Student: The target is cystatin-B: MMMCGGLSDPVAADEKVQTICDGVKNHVEAKLGKNYGVFTAKSYTTQVVAGTNYFIKVHVGGDEHIHLRVYQRLPCNGGETELSDVQEGKSHHDPIEHF

The starting antibody Fv, numbered sequentially along each chain, is: VH: DVQLQESGPSLVKPSQTLSLTCSVTGDSIKHDEGSWIRKFPGNRLEYMGYVDDKDNTYYNPSLKSRISITRDTSKNQYYLDLNSVTTEDTATYYCANTGTEYWGQGTLVTVSA VL: DIVLTQSPATLSVTPGNSVSLSCRASQSIDDYLHWYQQKSHESPRLLIKYAKESASGIPSRFSGSGSGTDFTLSINSVETEDFGMYFCQQNYDLPLTFGGGTKLEIK

Predicted structure:
Amino acid sequence: MMMCGGLSDPVAADEKVQTICDGVKNHVEAKLGKNYGVFTAKSYTTQVVAGTNYFIKVHVGGDEHIHLRVYQRLPCNGGETELSDVQEGKSHHDPIEHF
Amino acid sequence: DVQLQESGPSLVKPSQTLSLTCSVTGDSIKHDEGSWIRKFPGNRLEYMGYVDDKDNTYYNPSLKSRISITRDTSKNQYYLDLNSVTTEDTATYYCANTGTEYWGQGTLVTVSA
Amino acid sequence: DIVLTQSPATLSVTPGNSVSLSCRASQSIDDYLHWYQQKSHESPRLLIKYAKESASGIPSRFSGSGSGTDFTLSINSVETEDFGMYFCQQNYDLPLTFGGGTKLEIK
Repeated sequence: MMMCGGLSDPVAADEKVQTICDGVKNHVEAKLGKNYGVFTAKSYTTQVVAGTNYFIKVHVGGDEHIHLRVYQRLPCNGGETELSDVQEGKSHHDPIEHF
Repeated sequence: DVQLQESGPSLVKPSQTLSLTCSVTGDSIKHDEGSWIRKFPGNRLEYMGYVDDKDNTYYNPSLKSRISITRDTSKNQYYLDLNSVTTEDTATYYCANTGTEYWGQGTLVTVSA
Repeated sequence: DIVLTQSPATLSVTPGNSVSLSCRASQSIDDYLHWYQQKSHESPRLLIKYAKESASGIPSRFSGSGSGTDFTLSINSVETEDFGMYFCQQNYDLPLTFGGGTKLEIK
């Protein structure tokens, strides 16, 4: 069987993932030139790297969603998060894809 | 569908440099982290190191600076160089993409006089 | 380095029965524990990440549990394609380390 690349199936976001999103919200807003009144993580998946990459679907109002890629350092390195990239123009139906 | 294929010599003499290539198809390595892992006789796995999407590297201190990991995004390949090999470096070498999530089939490298 | 100790080294099971594989860490690694399967002549395959999250395309009969130092991979109703080696791995601290493996074989 050929290996399928890309991300694992997303699961529902929890408070841990929402905290990660809140921690990068200012960087997202600065990058996009926007201010979001709604910034709710809906679903996410991870990648096992030297650290953790999070791919998160975030509801930002109406049917508008964005997808975030956030890198979290290894716990031994403090566990700090940084925004790696953002995809705009998503709906709740758009699958989270690798970017 | 991401696939990884290791290539390189299957036999290397002591004191030489072991050079392996990991060819990735099905997705670009530009935004990914590539790792090298080896499995010794007896099924012991050793994490060797990574190169990330910004060309930062990490090398396991057990390899005592004998290791170099690089990549070429235009060829979609990762590379492993291991200098000054001994018979203790005989192992099956794997590359992995997306950190350690997707692995190649591995290539056996024997170090022998 | 963080040492991961897997037990048992070999586990013999009749298809249809359920099994549990153990991985114990030499220090707390929270939930930064991952499980791989490697069948003969195949690439390792990620099964479970972060102790209990299923990887892409993994059958529901595989599940993970534990946190801190003691972790378990459970396989409900083992199927013939499940026989092979199982490794745990931690990404709490560098270098990343693997357990010694458990061989799951037909009884």

All structures and effects here come from computational prediction, not measurement.

Say whether heavy p.Asp53Tyr with light p.Tyr92Trp raises predicted binding.

Tutor: It doesn't; predicted binding is about flat. Heavy 53, in CDR-H2, trades a faint contact with target Arg69 for a hydrogen bond to Ser84. In CDR-L3, tryptophan rests on target Pro75 just as tyrosine does. The starting sequence remains the working design.

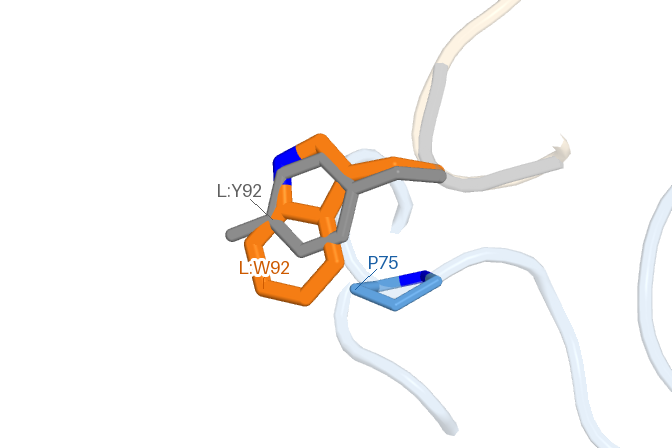
Light p.Tyr92Trp beside target Pro75, with the old side chain gray, the new one orange and the target blue. Dashes in these pictures mark polar contacts in a single prediction; the description keeps to bonds found in a majority of the models.

Student: Determine whether predicted binding rises after heavy p.Glu33Ile and light p.Asp93Ile.

Tutor: No, it falls, and the mutant cannot be placed reliably. Heavy Glu33, in CDR-H1, normally lies against target Val49 and hydrogen-bonds to the Ala50 backbone, while light Asp93 touches target Cys76. Isoleucine's side chain cannot make that bond, a possible cause. Neither edit stays.

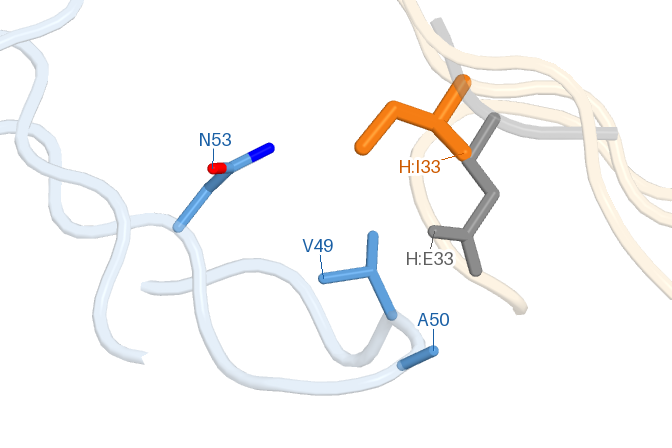
Heavy p.Glu33Ile with target Val49, Ala50 and Asn53.

Student: Would light p.Ser54Ile with light p.Leu96Phe be expected to bind better or worse than the working design?

Tutor: Better, by prediction. Leu96 in CDR-L3 has no lasting contact, whereas phenylalanine reaches target Ala50 and Leu74, nonpolar loop residues that plausibly suit its ring. Light 54 only grazes target Ser8 either way. Heavy Tyr102 also shifts from target Met3 toward Gly6. Both edits enter the working design.

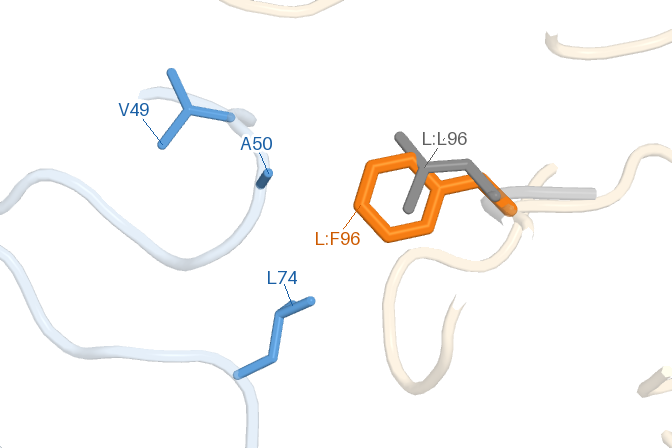
Light p.Leu96Phe with target Val49, Ala50 and Leu74.

Student: Do heavy p.Asp32Arg, heavy p.Tyr102Leu and light p.Asp93Tyr raise predicted binding?

Tutor: They don't; they lower it. Heavy Arg32 turns a slight contact with target His98 into packing and a hydrogen bond, and light 93 still touches Cys76. But leucine in CDR-H3 loses Tyr102's packing and hydrogen bond at target Gly6, and heavy His31's backbone releases target Arg69. Those losses may outweigh the gain, and the edits are dropped.

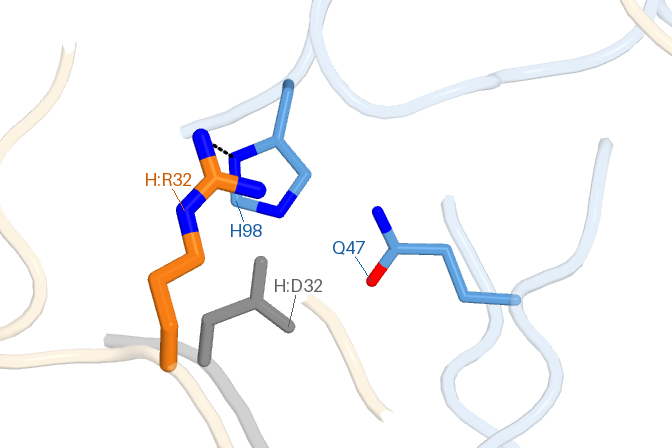
Heavy p.Asp32Arg with target Gln47 and His98.

Student: Does predicted binding rise after heavy p.Thr100Leu and light p.Tyr32Ser?

Tutor: No, it falls, with no trustworthy pose. In the working design, which stands, heavy Thr100 in CDR-H3 bonds backbone to backbone with target Val48, and light Tyr32 in CDR-L1 rests on Pro75. Leucine might disturb that backbone pairing, but the edits cannot be separated.

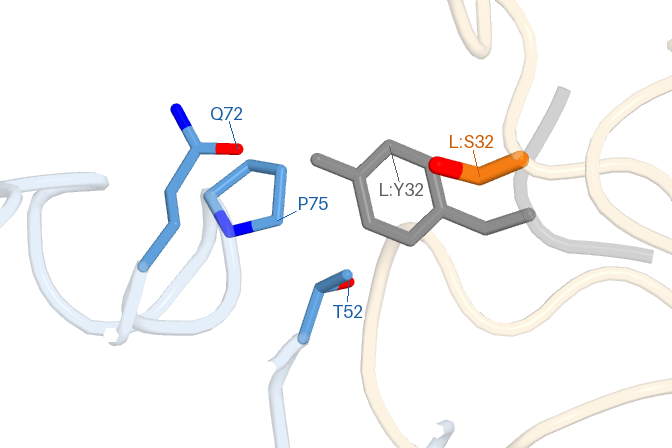
Light p.Tyr32Ser with target Thr52, Gln72 and Pro75.

Student: Would light p.Glu53Tyr with light p.Phe96Leu be predicted to bind better or worse?

Tutor: Worse than the working design. Tyrosine in CDR-L2 forfeits Glu53's hydrogen bond to target Thr46, and leucine gives up the packing on Ala50 and Leu74. This fits a useful ring at light 96, though either loss could matter. Glu53 and Phe96 stay.

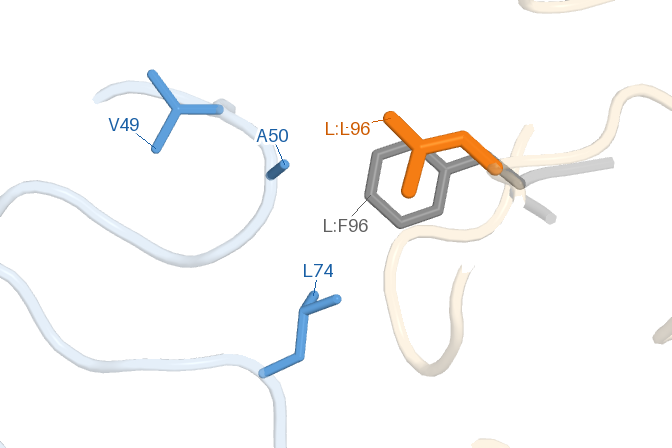
Light p.Phe96Leu with target Val49, Ala50 and Leu74.

Student: Say whether heavy p.Thr100Met with light p.Tyr50Ala improves modelled binding.

Tutor: It doesn't; it weakens it. Light Tyr50, in CDR-L2, covers target strand residues Thr46, Val48 and Thr52 and hydrogen-bonds to Thr52 and the Gly51 backbone. Alanine keeps none of this. Heavy 100 loses its backbone bond with target Val48 to heavy Gly99, suggesting that CDR-H3 slips. Both edits are discarded.

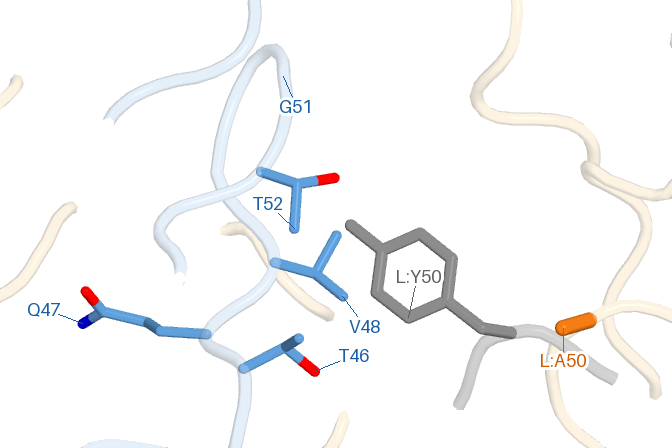
Light p.Tyr50Ala with target Thr46, Gln47, Val48, Gly51 and Thr52.

Student: Determine whether computed binding rises after heavy p.Asp27Thr and light p.Asp93Trp.

Tutor: No, it declines. Heavy 27, in CDR-H1, loses only glancing contacts with target Cys4 and His98, and light Trp93 meets Cys76 as aspartate does. The contacts don't explain the drop. Both aspartates stay.

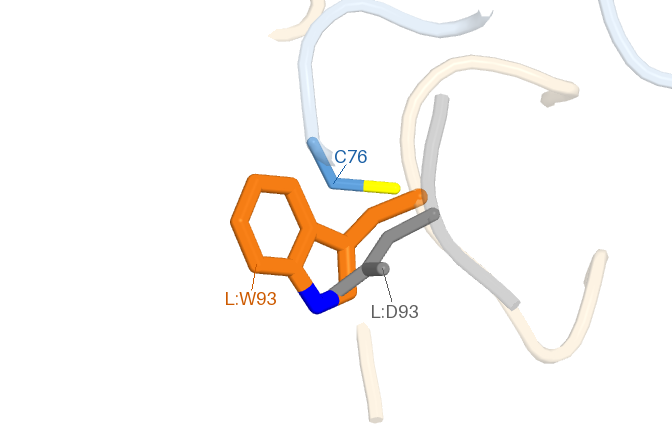
Light p.Asp93Trp beside target Cys76.

Student: Would a mutant with heavy p.Gly99Asp, light p.Tyr50Asn and light p.Ala55Val bind better or worse in the prediction?

Tutor: Far worse, and its placement is uncertain. Heavy Gly99 lies just beside target Val48 and Val49, where a charged side chain may fit poorly. Asparagine removes the ring that light 50 lays across the target's strands, while light Ala55 only brushes Ser8. Any of these edits could contribute, and none is kept.

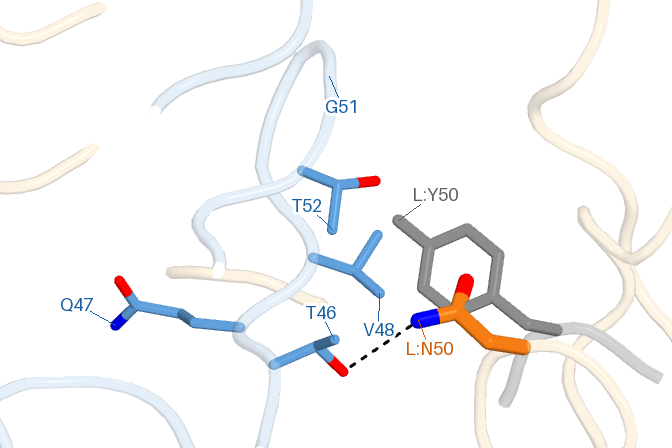
Light p.Tyr50Asn with target Thr46, Gln47, Val48, Gly51 and Thr52.

Student: Do heavy p.His31Phe, p.Asp32Ser and p.Thr98Asn raise predicted binding?

Tutor: They do. Phe31, in CDR-H1, keeps the backbone bond to target Arg69 and adds packing on the C-terminal His98 and Phe99, natural partners for a ring. Asn98, in CDR-H3, retains threonine's packing on target Gln47, and its amide adds hydrogen bonds to Gln47 and the Gly6 backbone. Ser32, like aspartate, hardly meets the target. Nearby, heavy Asp27 settles against target His98. The edits share the credit and join the working design.

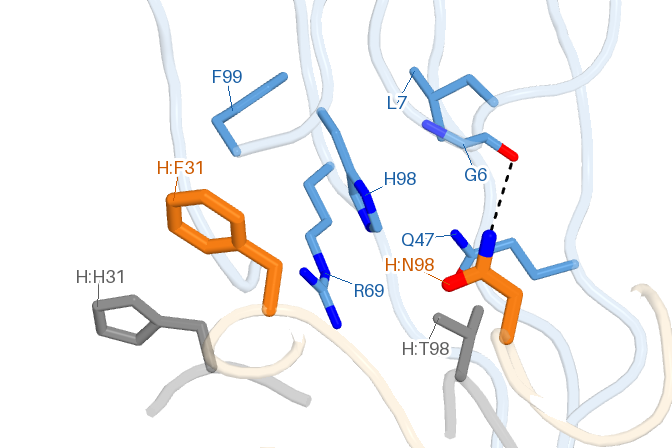
Heavy p.Thr98Asn and p.His31Phe with target Gly6, Leu7, Gln47, Arg69, His98 and Phe99.

Student: Does modelled binding rise after light p.Lys49Arg and light p.Tyr92Phe?

Tutor: No, it falls. At framework position 49, arginine keeps target Ser8 and Val48 but swaps lysine's hydrogen bonds to Thr46 for bonding to Thr45. Light Tyr50 loses packing on target Thr52, and light Asn91 its bond to the Gly51 backbone, so the larger group may displace its neighbors. Light 92 still rests on Pro75. The working design is unchanged.

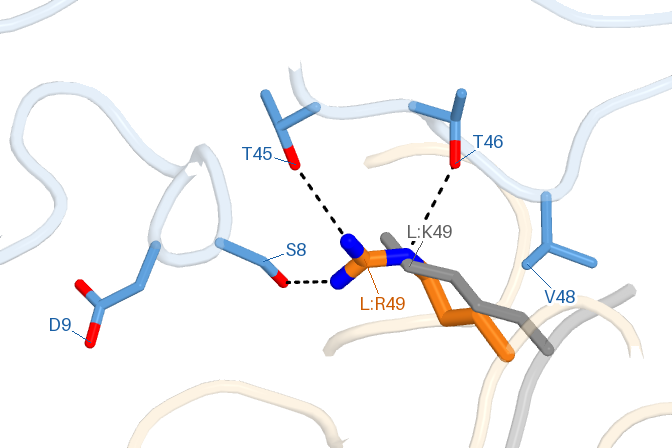
Light p.Lys49Arg with target Ser8, Asp9, Thr45, Thr46 and Val48.

Student: Would heavy p.Gly26Ser with heavy p.Ser32Gln be expected to bind better or worse?

Tutor: Much worse, by prediction. Heavy 26 loses its faint contact with target Gly5 and Gly6, and heavy 32 grazes Cys4 instead of His98. Heavy Asp27, unedited, lets go of target Gly5 and His98. CDR-H1 may need glycine's flexibility or a small residue at 32 to hold its position. Neither edit stays.

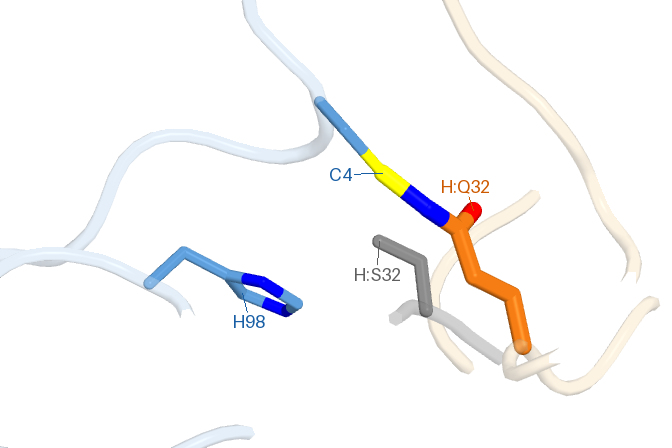
Heavy p.Ser32Gln with target Cys4 and His98.

Student: Say whether light p.Tyr50Trp with light p.Ile54Ser raises computed binding.

Tutor: It does. Tryptophan preserves the packing on target Val48 and Thr52 and hydrogen-bonds to Thr46, replacing tyrosine's bonds to Thr52 and the Gln47 backbone. A broad ring probably suits this surface, consistent with the alanine and asparagine mutants. Light 54 regains its original serine, with no stable contact before or after. Both edits carry forward.

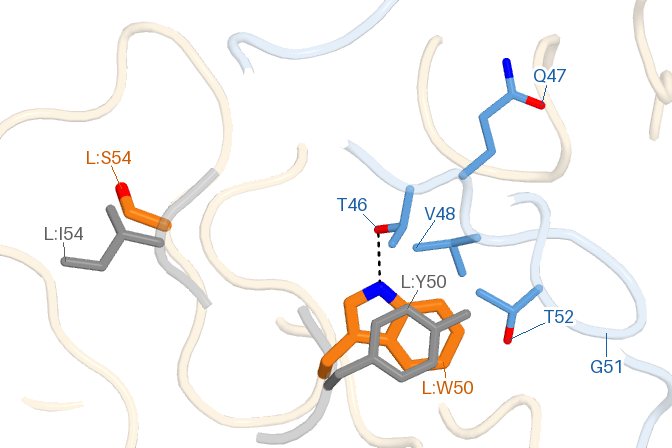
Light p.Tyr50Trp and p.Ile54Ser with target Thr46, Gln47, Val48, Gly51 and Thr52.

Student: Determine whether predicted binding rises after heavy p.Asp52Asn and light p.Tyr32Asn.

Tutor: Yes, it rises. Heavy 52, in CDR-H2, makes no persistent contact in either form. Light 32 gives up most of its contact with target Pro75, so that ring appears dispensable. Neighboring light Asp31 gains a salt bridge to Lys16 on the target's helix, a possible indirect benefit. Both edits join the working design.

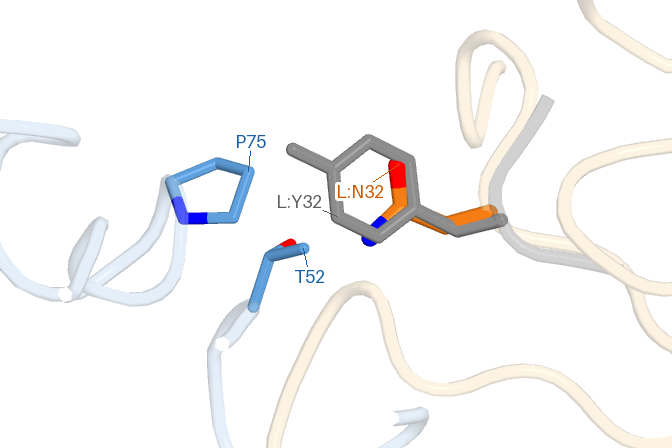
Light p.Tyr32Asn with target Thr52 and Pro75.

Student: Would heavy p.Asn98Ser with light p.Ser56Asn be predicted to bind better or worse?

Tutor: Worse than the working design. Heavy Ser98 seems too short to preserve asparagine's hydrogen bonds to target Gly6 and Gln47. Light Asn56, in CDR-L2, keeps its Ser8 contact and Asp9 backbone bond and adds packing on Asp9, so the heavy edit is the likelier cause. Neither is kept.

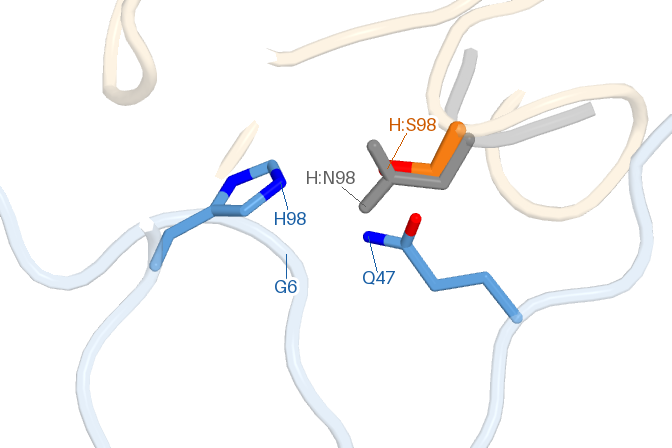
Heavy p.Asn98Ser with target Gly6, Gln47 and His98.

Student: Which design is best overall?

Tutor: It carries heavy p.His31Phe, p.Asp32Ser, p.Asp52Asn and p.Thr98Asn with light p.Tyr32Asn, p.Tyr50Trp and p.Leu96Phe. Its interface is confidently modelled, and it is predicted to bind far better than the start: VH: DVQLQESGPSLVKPSQTLSLTCSVTGDSIKFSEGSWIRKFPGNRLEYMGYVNDKDNTYYNPSLKSRISITRDTSKNQYYLDLNSVTTEDTATYYCANNGTEYWGQGTLVTVSA VL: DIVLTQSPATLSVTPGNSVSLSCRASQSIDDNLHWYQQKSHESPRLLIKWAKESASGIPSRFSGSGSGTDFTLSINSVETEDFGMYFCQQNYDLPFTFGGGTKLEIK

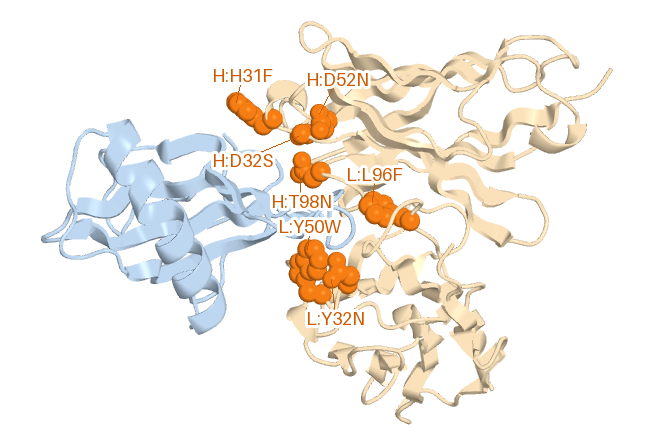
The whole final complex, with the target pale blue, the binder pale orange and side chains that differ from the start as orange spheres.

Student: What does this target want from a binder?

Tutor: The predictions favor enclosing target Thr46 through Thr52 with packing and hydrogen bonds. Heavy Thr100 and Glu101 bond to the Val48 backbone, heavy Glu33 and light Asn91 bond to the loop that follows, and light Lys49 holds Thr46 and Ser8. Aromatic rings are favored at light 50 over Val48 and Thr52, light 96 against Ala50 and Leu74, and heavy 31 against His98 and Phe99. An amide at heavy 98 links target Gln47 to Gly6, which heavy Asp27 and Tyr102 also engage. Salt bridges pair heavy Asp53, heavy Lys54 and light Asp31 with target Arg69, Glu82 and Lys16, respectively.

The predictions disfavor small residues at light 50, arginine at light 49, bulky hydrophobic residues at light 93, and larger side chains at heavy 26, 32, 99 and 100. Since every mutant combines edits, each single-position preference remains an inference.